Interviewer: How does a nanobody grip a site where greasy aromatic rings lie beside a helix rich in acidic side chains? Our target is a DUF4160 domain-containing protein.

Target sequence: MPNYFTFLGLKLYFWSNEGNEPIHVHVAHGKPSLSSTKFWILSDGSCQQANNKGELSRKEIKLVTKFIVKNYDEICETWKDFYNLKEITFYK

Starting nanobody: QVQLQESGGGLVQAGGSLRLSCAASGSDIFLLHVTWYRQAPGKQREWVATMRIFAPPEYASSVEGRFTLSRDNAKNTVYLQMNSLKPEDTAVYYCNLYRSSRDYWGQGTQVTVSS

Predicted structure:
């Protein structure tokens, strides 16, 4: 069970085995599962929705996007620490 | 400007419990990277526990198994549950928020554990 952060009833988290991928965040309504919505964290300080497997509403996507962008630096620092990385690979 | 406020300290007998709170005021921020420190009179400040987003909490060996960090996002508050308290835990406890390469500190809350 990944450690998650609850934001407006949504669970935000990293999976333990994705350190070789570009930085991203999973978002789900319930407990962390394979049916989560994925957001790429981009090098320019923004994020981009990769899919919506967690079936987030348009409003929820807007709010999560704002949260991710507002807390961009902490999310990036945590990704590096989580996977013991020296640098981050960005999707773009 | 971010202001942190610790609360929940007090006098307790050894073996007792206290729950400390760290809350932010005056700003629309999240408490994502929070560290508790403590300082006894005449001693250097000591790291106690750290909470980061998406990662398990970390604890100093002296408190592991007795202290537990938790977060209530609706109240934008981080808690330090302190169980099985010992006289050695007597100190002023401070919460620190690290955000955007800056540290924000509260004023501290006194915890006194009597034998």
């Amino acid at each position: 069970m990944p450690n998650y952060f609850t934001f407006l009833g949504l669970k935000l988290y990293f999976w333990s085995n994705e350190g070789n991928e570009p930085i991203h965040v999973h978002v789900a309504h319930g407990k962390p599962s394979l049916s989560s919505t994925k957001f790429w964290i981009l090098s320019d300080g923004s994020c981009q929705q990769a899919n919506n497997k967690g079936e987030l509403s348009r409003k929820e996507i807007k709010l999560v996007t704002k949260f991710i962008v507002k807390n961009y630096d902490e999310i990036c620092e945590t990704w590096k620490d989580f996977y013991n990385l020296k640098e981050i690979t960005f999707y773009k | 400007q971010v202001q942190l406020q610790e609360s929940g300290g007090g006098l307790v007998q050894a073996g007792g419990s206290l729950r400390l709170s760290c809350a932010a005021s005056g700003s629309d921020i999240f408490l994502l990277h929070v560290t508790w420190y403590r300082q006894a009179p005449g001693k250097q400040r000591e790291w106690v526990a750290t909470m980061r987003i998406f990662a398990p909490p970390e604890y100093a060996s002296s408190v592991e198994g007795r202290f537990t960090l938790s977060r209530d996002n609706a109240k934008n508050t981080v808690y330090l549950q302190m169980n099985s308290l010992k006289p050695e835990d007597t100190a002023v406890y401070y919460c620190n928020l690290y955000r955007s390469s800056r540290d924000y500190w509260g004023q501290g809350t006194q915890v006194t554990v009597s034998s």

Designer: All structures and outcomes here are model predictions, so experiments might show something different. Numbering runs sequentially along each chain, with no antibody scheme.

Interviewer: The first round changes the binder's CDR3. Does the Y98W variant bind less well than the starting design?

Designer: Yes, it is predicted to bind far less well. Y98 only grazes target E74 and E77. With tryptophan no reliable pose emerges, so contacts cannot explain the drop. The start remains the running best.

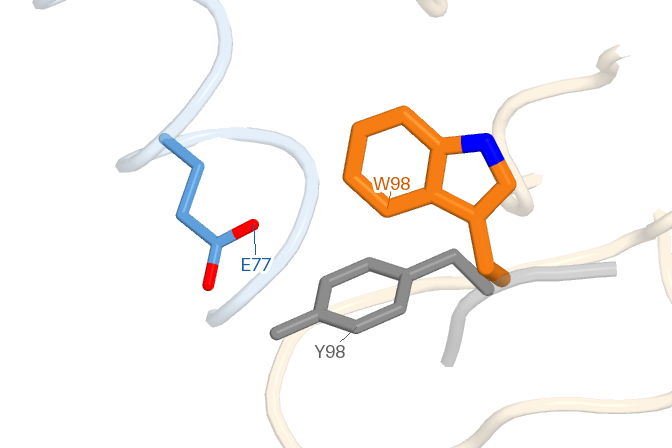
Y98W laid onto the earlier pose near target E77, with the old side chain gray, the new one orange and target residues blue. Each close-up shows one of several predicted models, with close polar atoms joined by dashes; the text counts only contacts that most of the models share.

Interviewer: True or false: F30Y+S100T weakens binding.

Designer: False; predicted binding barely shifts, and neither change is kept. In CDR1, tyrosine rests against target F5, F7 and F67 as phenylalanine does, suggesting that the added hydroxyl is tolerated. In CDR3, threonine gives up only a faint contact with target D73.

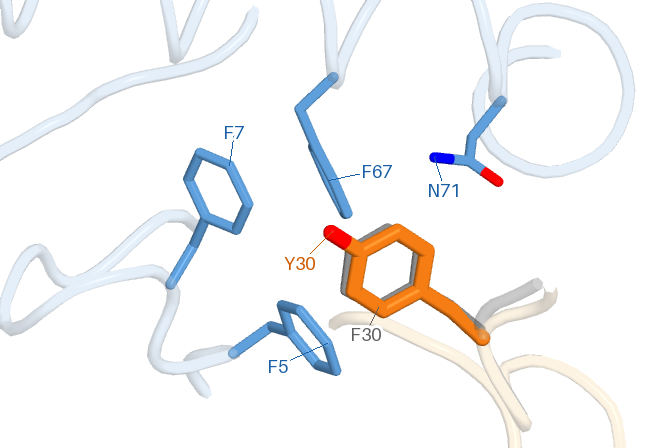
F30Y beside target F5, F7, F67 and N71.

Interviewer: Compared with the running best, does F54L improve binding?

Designer: No, predicted binding declines. F54, in CDR2, nestles among target F5, L12, Y13, F14, V25 and I75. Leucine is also hydrophobic but loses V25 and I75, so it probably fills this pocket less completely.

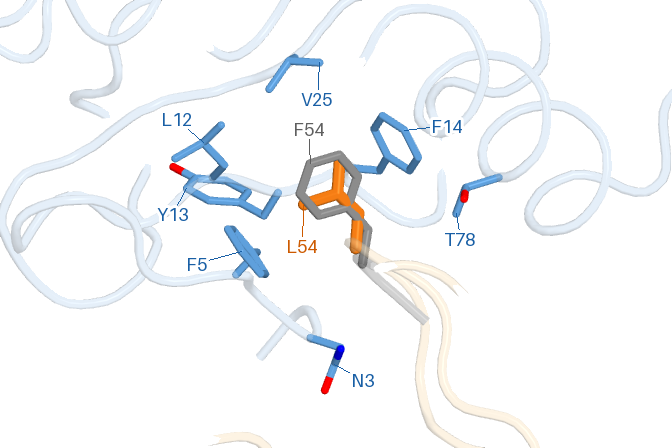
F54L among target F5, L12, Y13, F14 and V25.

Interviewer: Does the D28Y variant bind less well?

Designer: Yes, far less well in the prediction. D28, in CDR1, makes a salt bridge and a backbone hydrogen bond with target K70. Losing the negative charge may be the cost, though the variant has no dependable pose to confirm it.

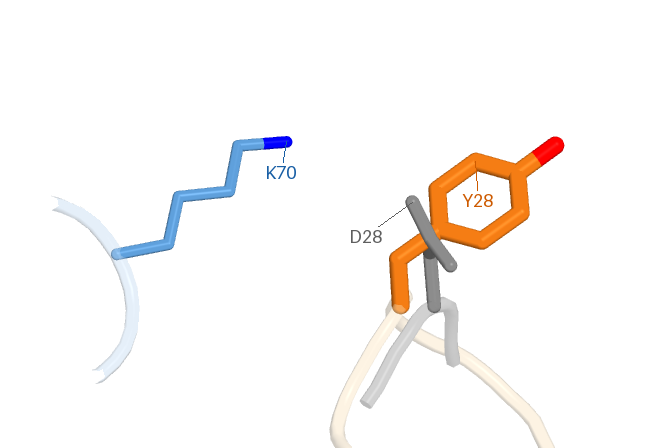
D28Y beside target K70.

Interviewer: True or false: F30T+R52Y makes a weaker binder.

Designer: True, it is predicted to be much weaker. The changes remove both F30's ring from the target's aromatic patch and the CDR2 arginine that pairs with target E74, E77 and D81. Either loss could matter, and the new arrangement is uncertain.

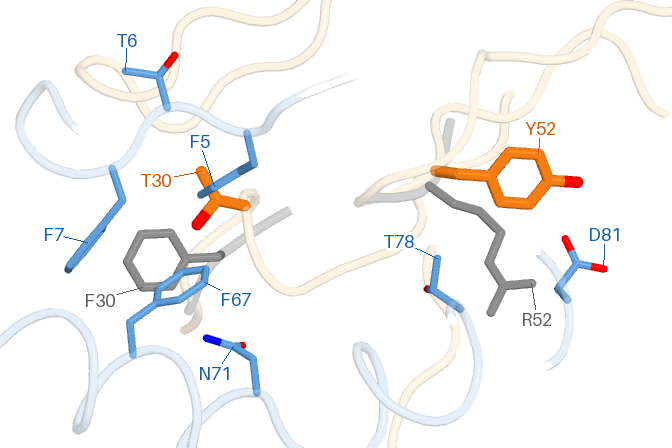
F30T+R52Y laid onto the earlier pose, near target F5, F7, F67, T78 and D81.

Interviewer: Does F54L+S100W improve on the running best?

Designer: No, computed binding falls sharply, with no trustworthy pose. F54L alone costs less, which suggests that a bulky tryptophan adds trouble where serine just brushes target D73.

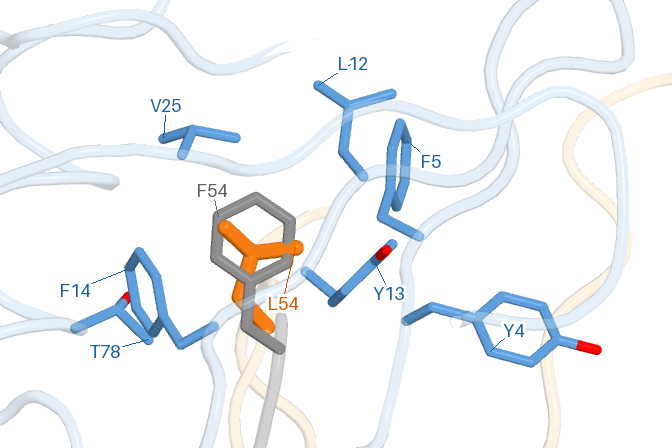
F54L with target Y4, F5, L12, Y13, F14 and V25.

Interviewer: Does D28G+F54I bind less well?

Designer: Yes, it is expected to bind far less well. Glycine cannot form the salt bridge to target K70, and isoleucine replaces the pocket's flat ring with a branched chain. The variant cannot be placed reliably, and the effects cannot be separated.

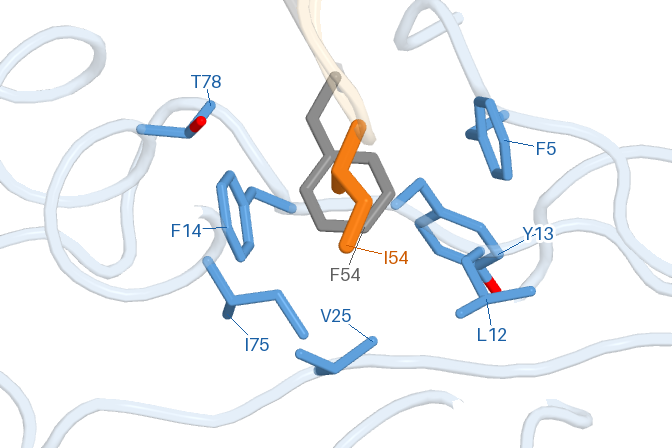
F54I among target F5, L12, F14, V25 and I75.

Interviewer: True or false: D28L+H33V weakens binding.

Designer: True, predicted binding is far weaker, and the pose is unresolved. These CDR1 positions originally meet target K70 and E74, respectively. Hydrophobic replacements plausibly suit those charged neighbours poorly.

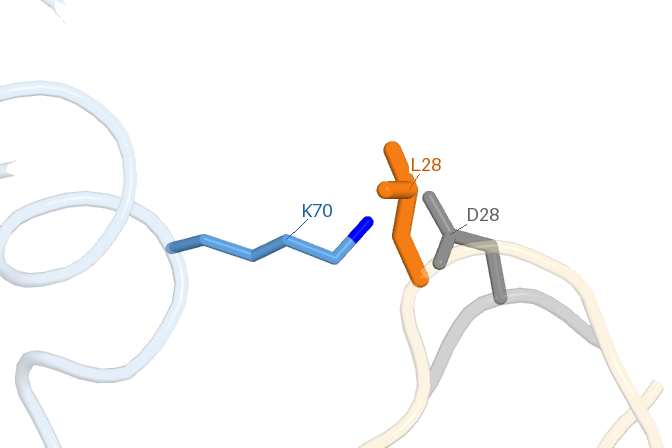
D28L beside target K70.

Interviewer: Is binding improved with F30W+I53V?

Designer: No, modelled binding declines. Tryptophan keeps target F7 and F67 but loses F5. In CDR2, the shorter valine keeps target F5 and T78 but loses F67. Both seem to loosen the fit against the aromatic patch.

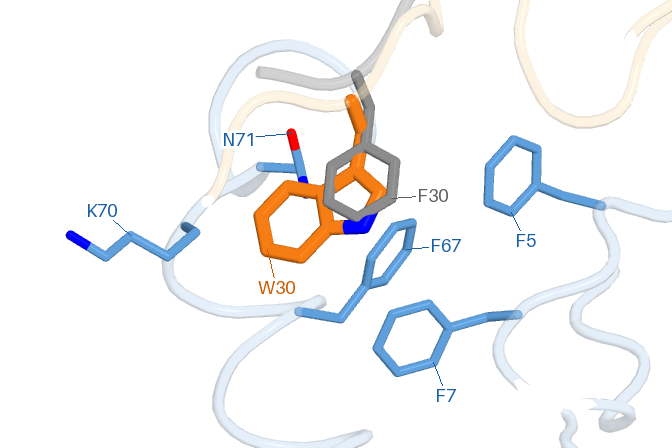
F30W beside target F5, F7, F67, K70 and N71.

Interviewer: Does H33Y+F54L bind less well?

Designer: Yes, less well by prediction. Tyrosine keeps histidine's contact with target E74, adds E77 and hydrogen-bonds to D81. However, leucine loses target F5 and I75, and binder N73 loses its hydrogen bond to the backbone of target T6. The gains apparently cannot compensate, so the start is still the running best.

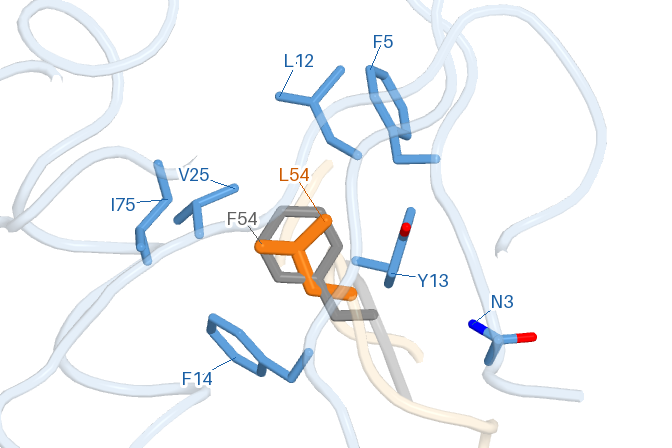
F54L with target F5, L12, Y13, F14, V25 and I75.

Interviewer: True or false: A55M+R99H makes a weaker binder.

Designer: False, it is predicted to be far stronger and becomes the running best. In CDR2, alanine hardly reaches target N3, whereas the long, flexible methionine lies against target T78, D81 and F82. In CDR3, histidine gives up arginine's hydrogen bonds to target N71 and the K70 backbone, and only skims N71. The new packing is a plausible cause, but this round cannot separate the changes.

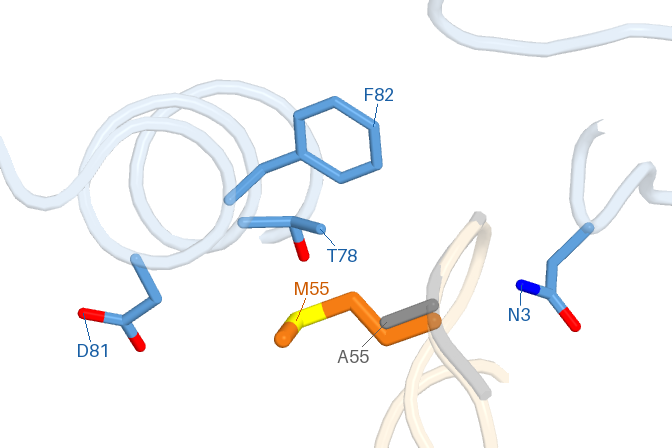
A55M near target N3, T78, D81 and F82.

Interviewer: Against this new running best, does F54V+M55L improve binding?

Designer: No, predicted binding drops steeply. Valine keeps target L12 and F14 and picks up Y4, but loses F5, Y13, V25 and I75. Leucine keeps target T78 and F82 but loses D81. Shorter side chains probably leave both surfaces less well covered.

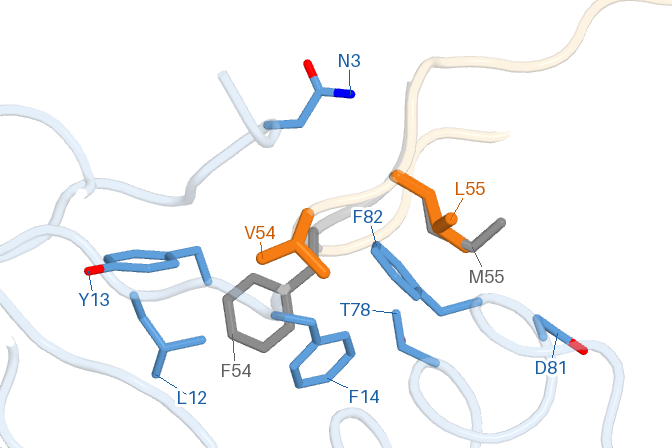
F54V+M55L near target L12, Y13, F14, T78, D81 and F82.

Interviewer: Does L32W+Y98W bind less well?

Designer: Yes, far less well in the model, with no credible pose. L32, in CDR1, fits against target F5, F67 and N71, where tryptophan may be too large. Y98 has only glancing contact with target E74 and E77. The pair is not kept.

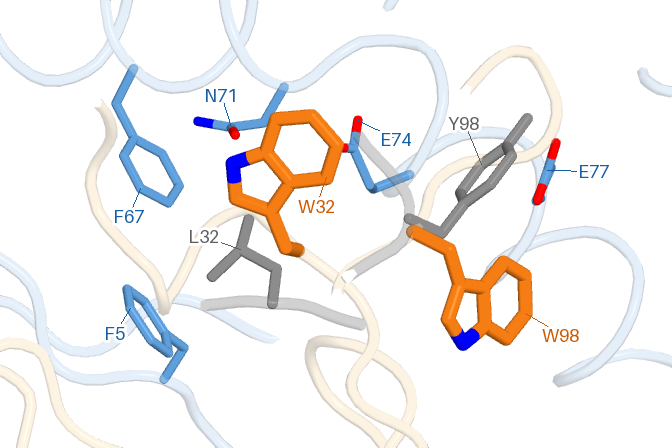
L32W+Y98W laid onto the earlier pose, near target F5, F67, N71, E74 and E77.

Interviewer: True or false: Y98W alone weakens the running best that carries A55M+R99H.

Designer: False, predicted binding strengthens, and the change is kept. Where tyrosine only grazes the helix, the broader ring settles against target D73, E74 and E77. Binder R52 also gains packing against target D81. This points to L32W as the previous round's problem. Y98W is very harmful in the starting design, so its effect depends on the other changes, for reasons the contacts leave unclear.

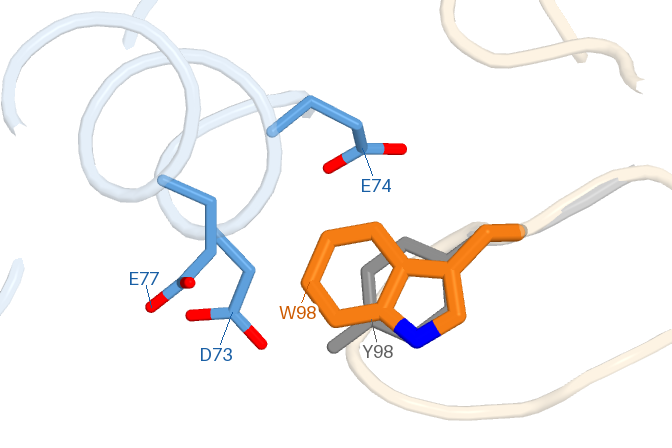
Y98W beside target D73, E74 and E77.

Interviewer: Does M55G improve binding over that running best?

Designer: No, computed binding declines greatly. Glycine gives up the packing against target T78, D81 and F82, leaving faint contact with N3 and F82. Neighbouring binder F54 also trades target V25 and I75 for Y4 and T78, and a regained salt bridge from binder D28 to target K70 does not compensate. This isolates methionine's importance, and suggests that it also helps seat F54.

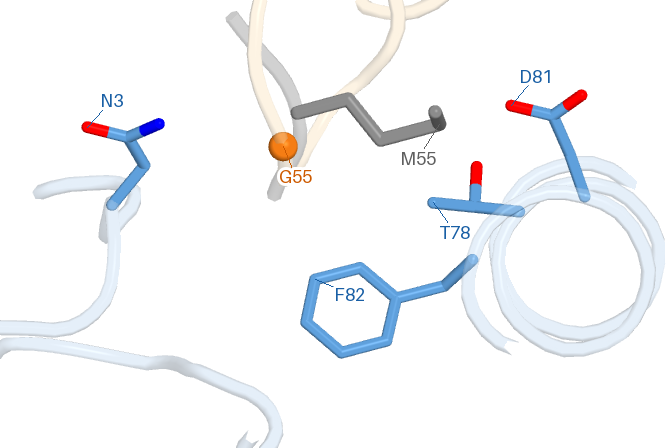
M55G near target N3, T78, D81 and F82.

Interviewer: Does W98E bind less well than the running best?

Designer: Yes, it is predicted to bind less well, so tryptophan stays. Its packing along target D73, E74 and E77 shrinks to a light touch on E74, and binder S101 loses its hydrogen bond to target D73. Glutamate offers less surface and is probably repelled by these acids.

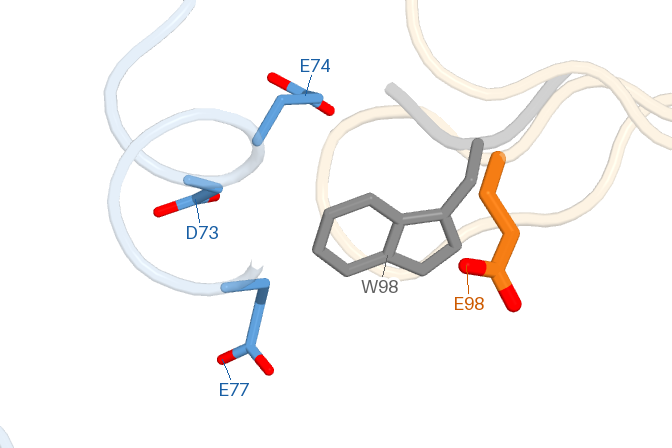
W98E beside target D73, E74 and E77.

Interviewer: Which design is best overall?

Designer: The one carrying A55M+Y98W+R99H. It is predicted to bind far better than the start, with a confidently modelled interface in which binder H99 hydrogen-bonds to target E74.

Final sequence: QVQLQESGGGLVQAGGSLRLSCAASGSDIFLLHVTWYRQAPGKQREWVATMRIFMPPEYASSVEGRFTLSRDNAKNTVYLQMNSLKPEDTAVYYCNLWHSSRDYWGQGTQVTVSS

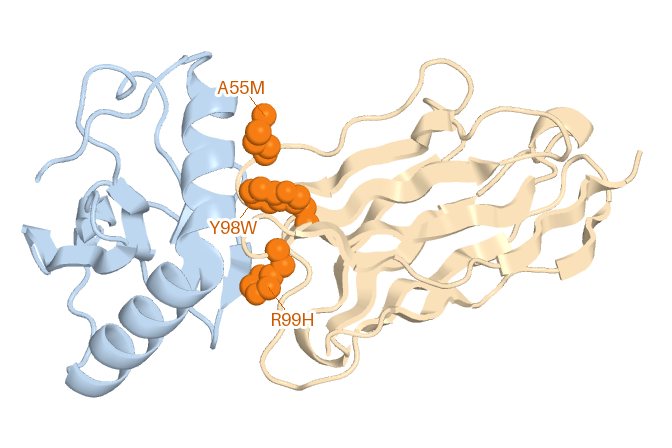
The whole final complex, with the target pale blue, the binder pale orange and the side chains of A55M+Y98W+R99H as orange spheres.

Interviewer: What does this target want from a binder?

Designer: The predictions favor a hydrophobic core in CDR2: phenylalanine at 54 filling the pocket as far as target V25 and I75, and a long methionine at 55 across target T78, D81 and F82. Binder F30, L32 and I53 cover the patch formed by target F5, F7 and F67, with tyrosine apparently tolerated at 30. Along the acidic helix they favor binder R52's positive charge, hydrogen bonds from H99 and S101, and tryptophan at 98 once A55M+R99H is present.

They disfavor shrinking binder positions 54 or 55, an acid at 98, and probably extra bulk at 32. Every variant replacing binder D28 also fares poorly, so keeping it looks prudent, although its salt bridge is absent from the final interface.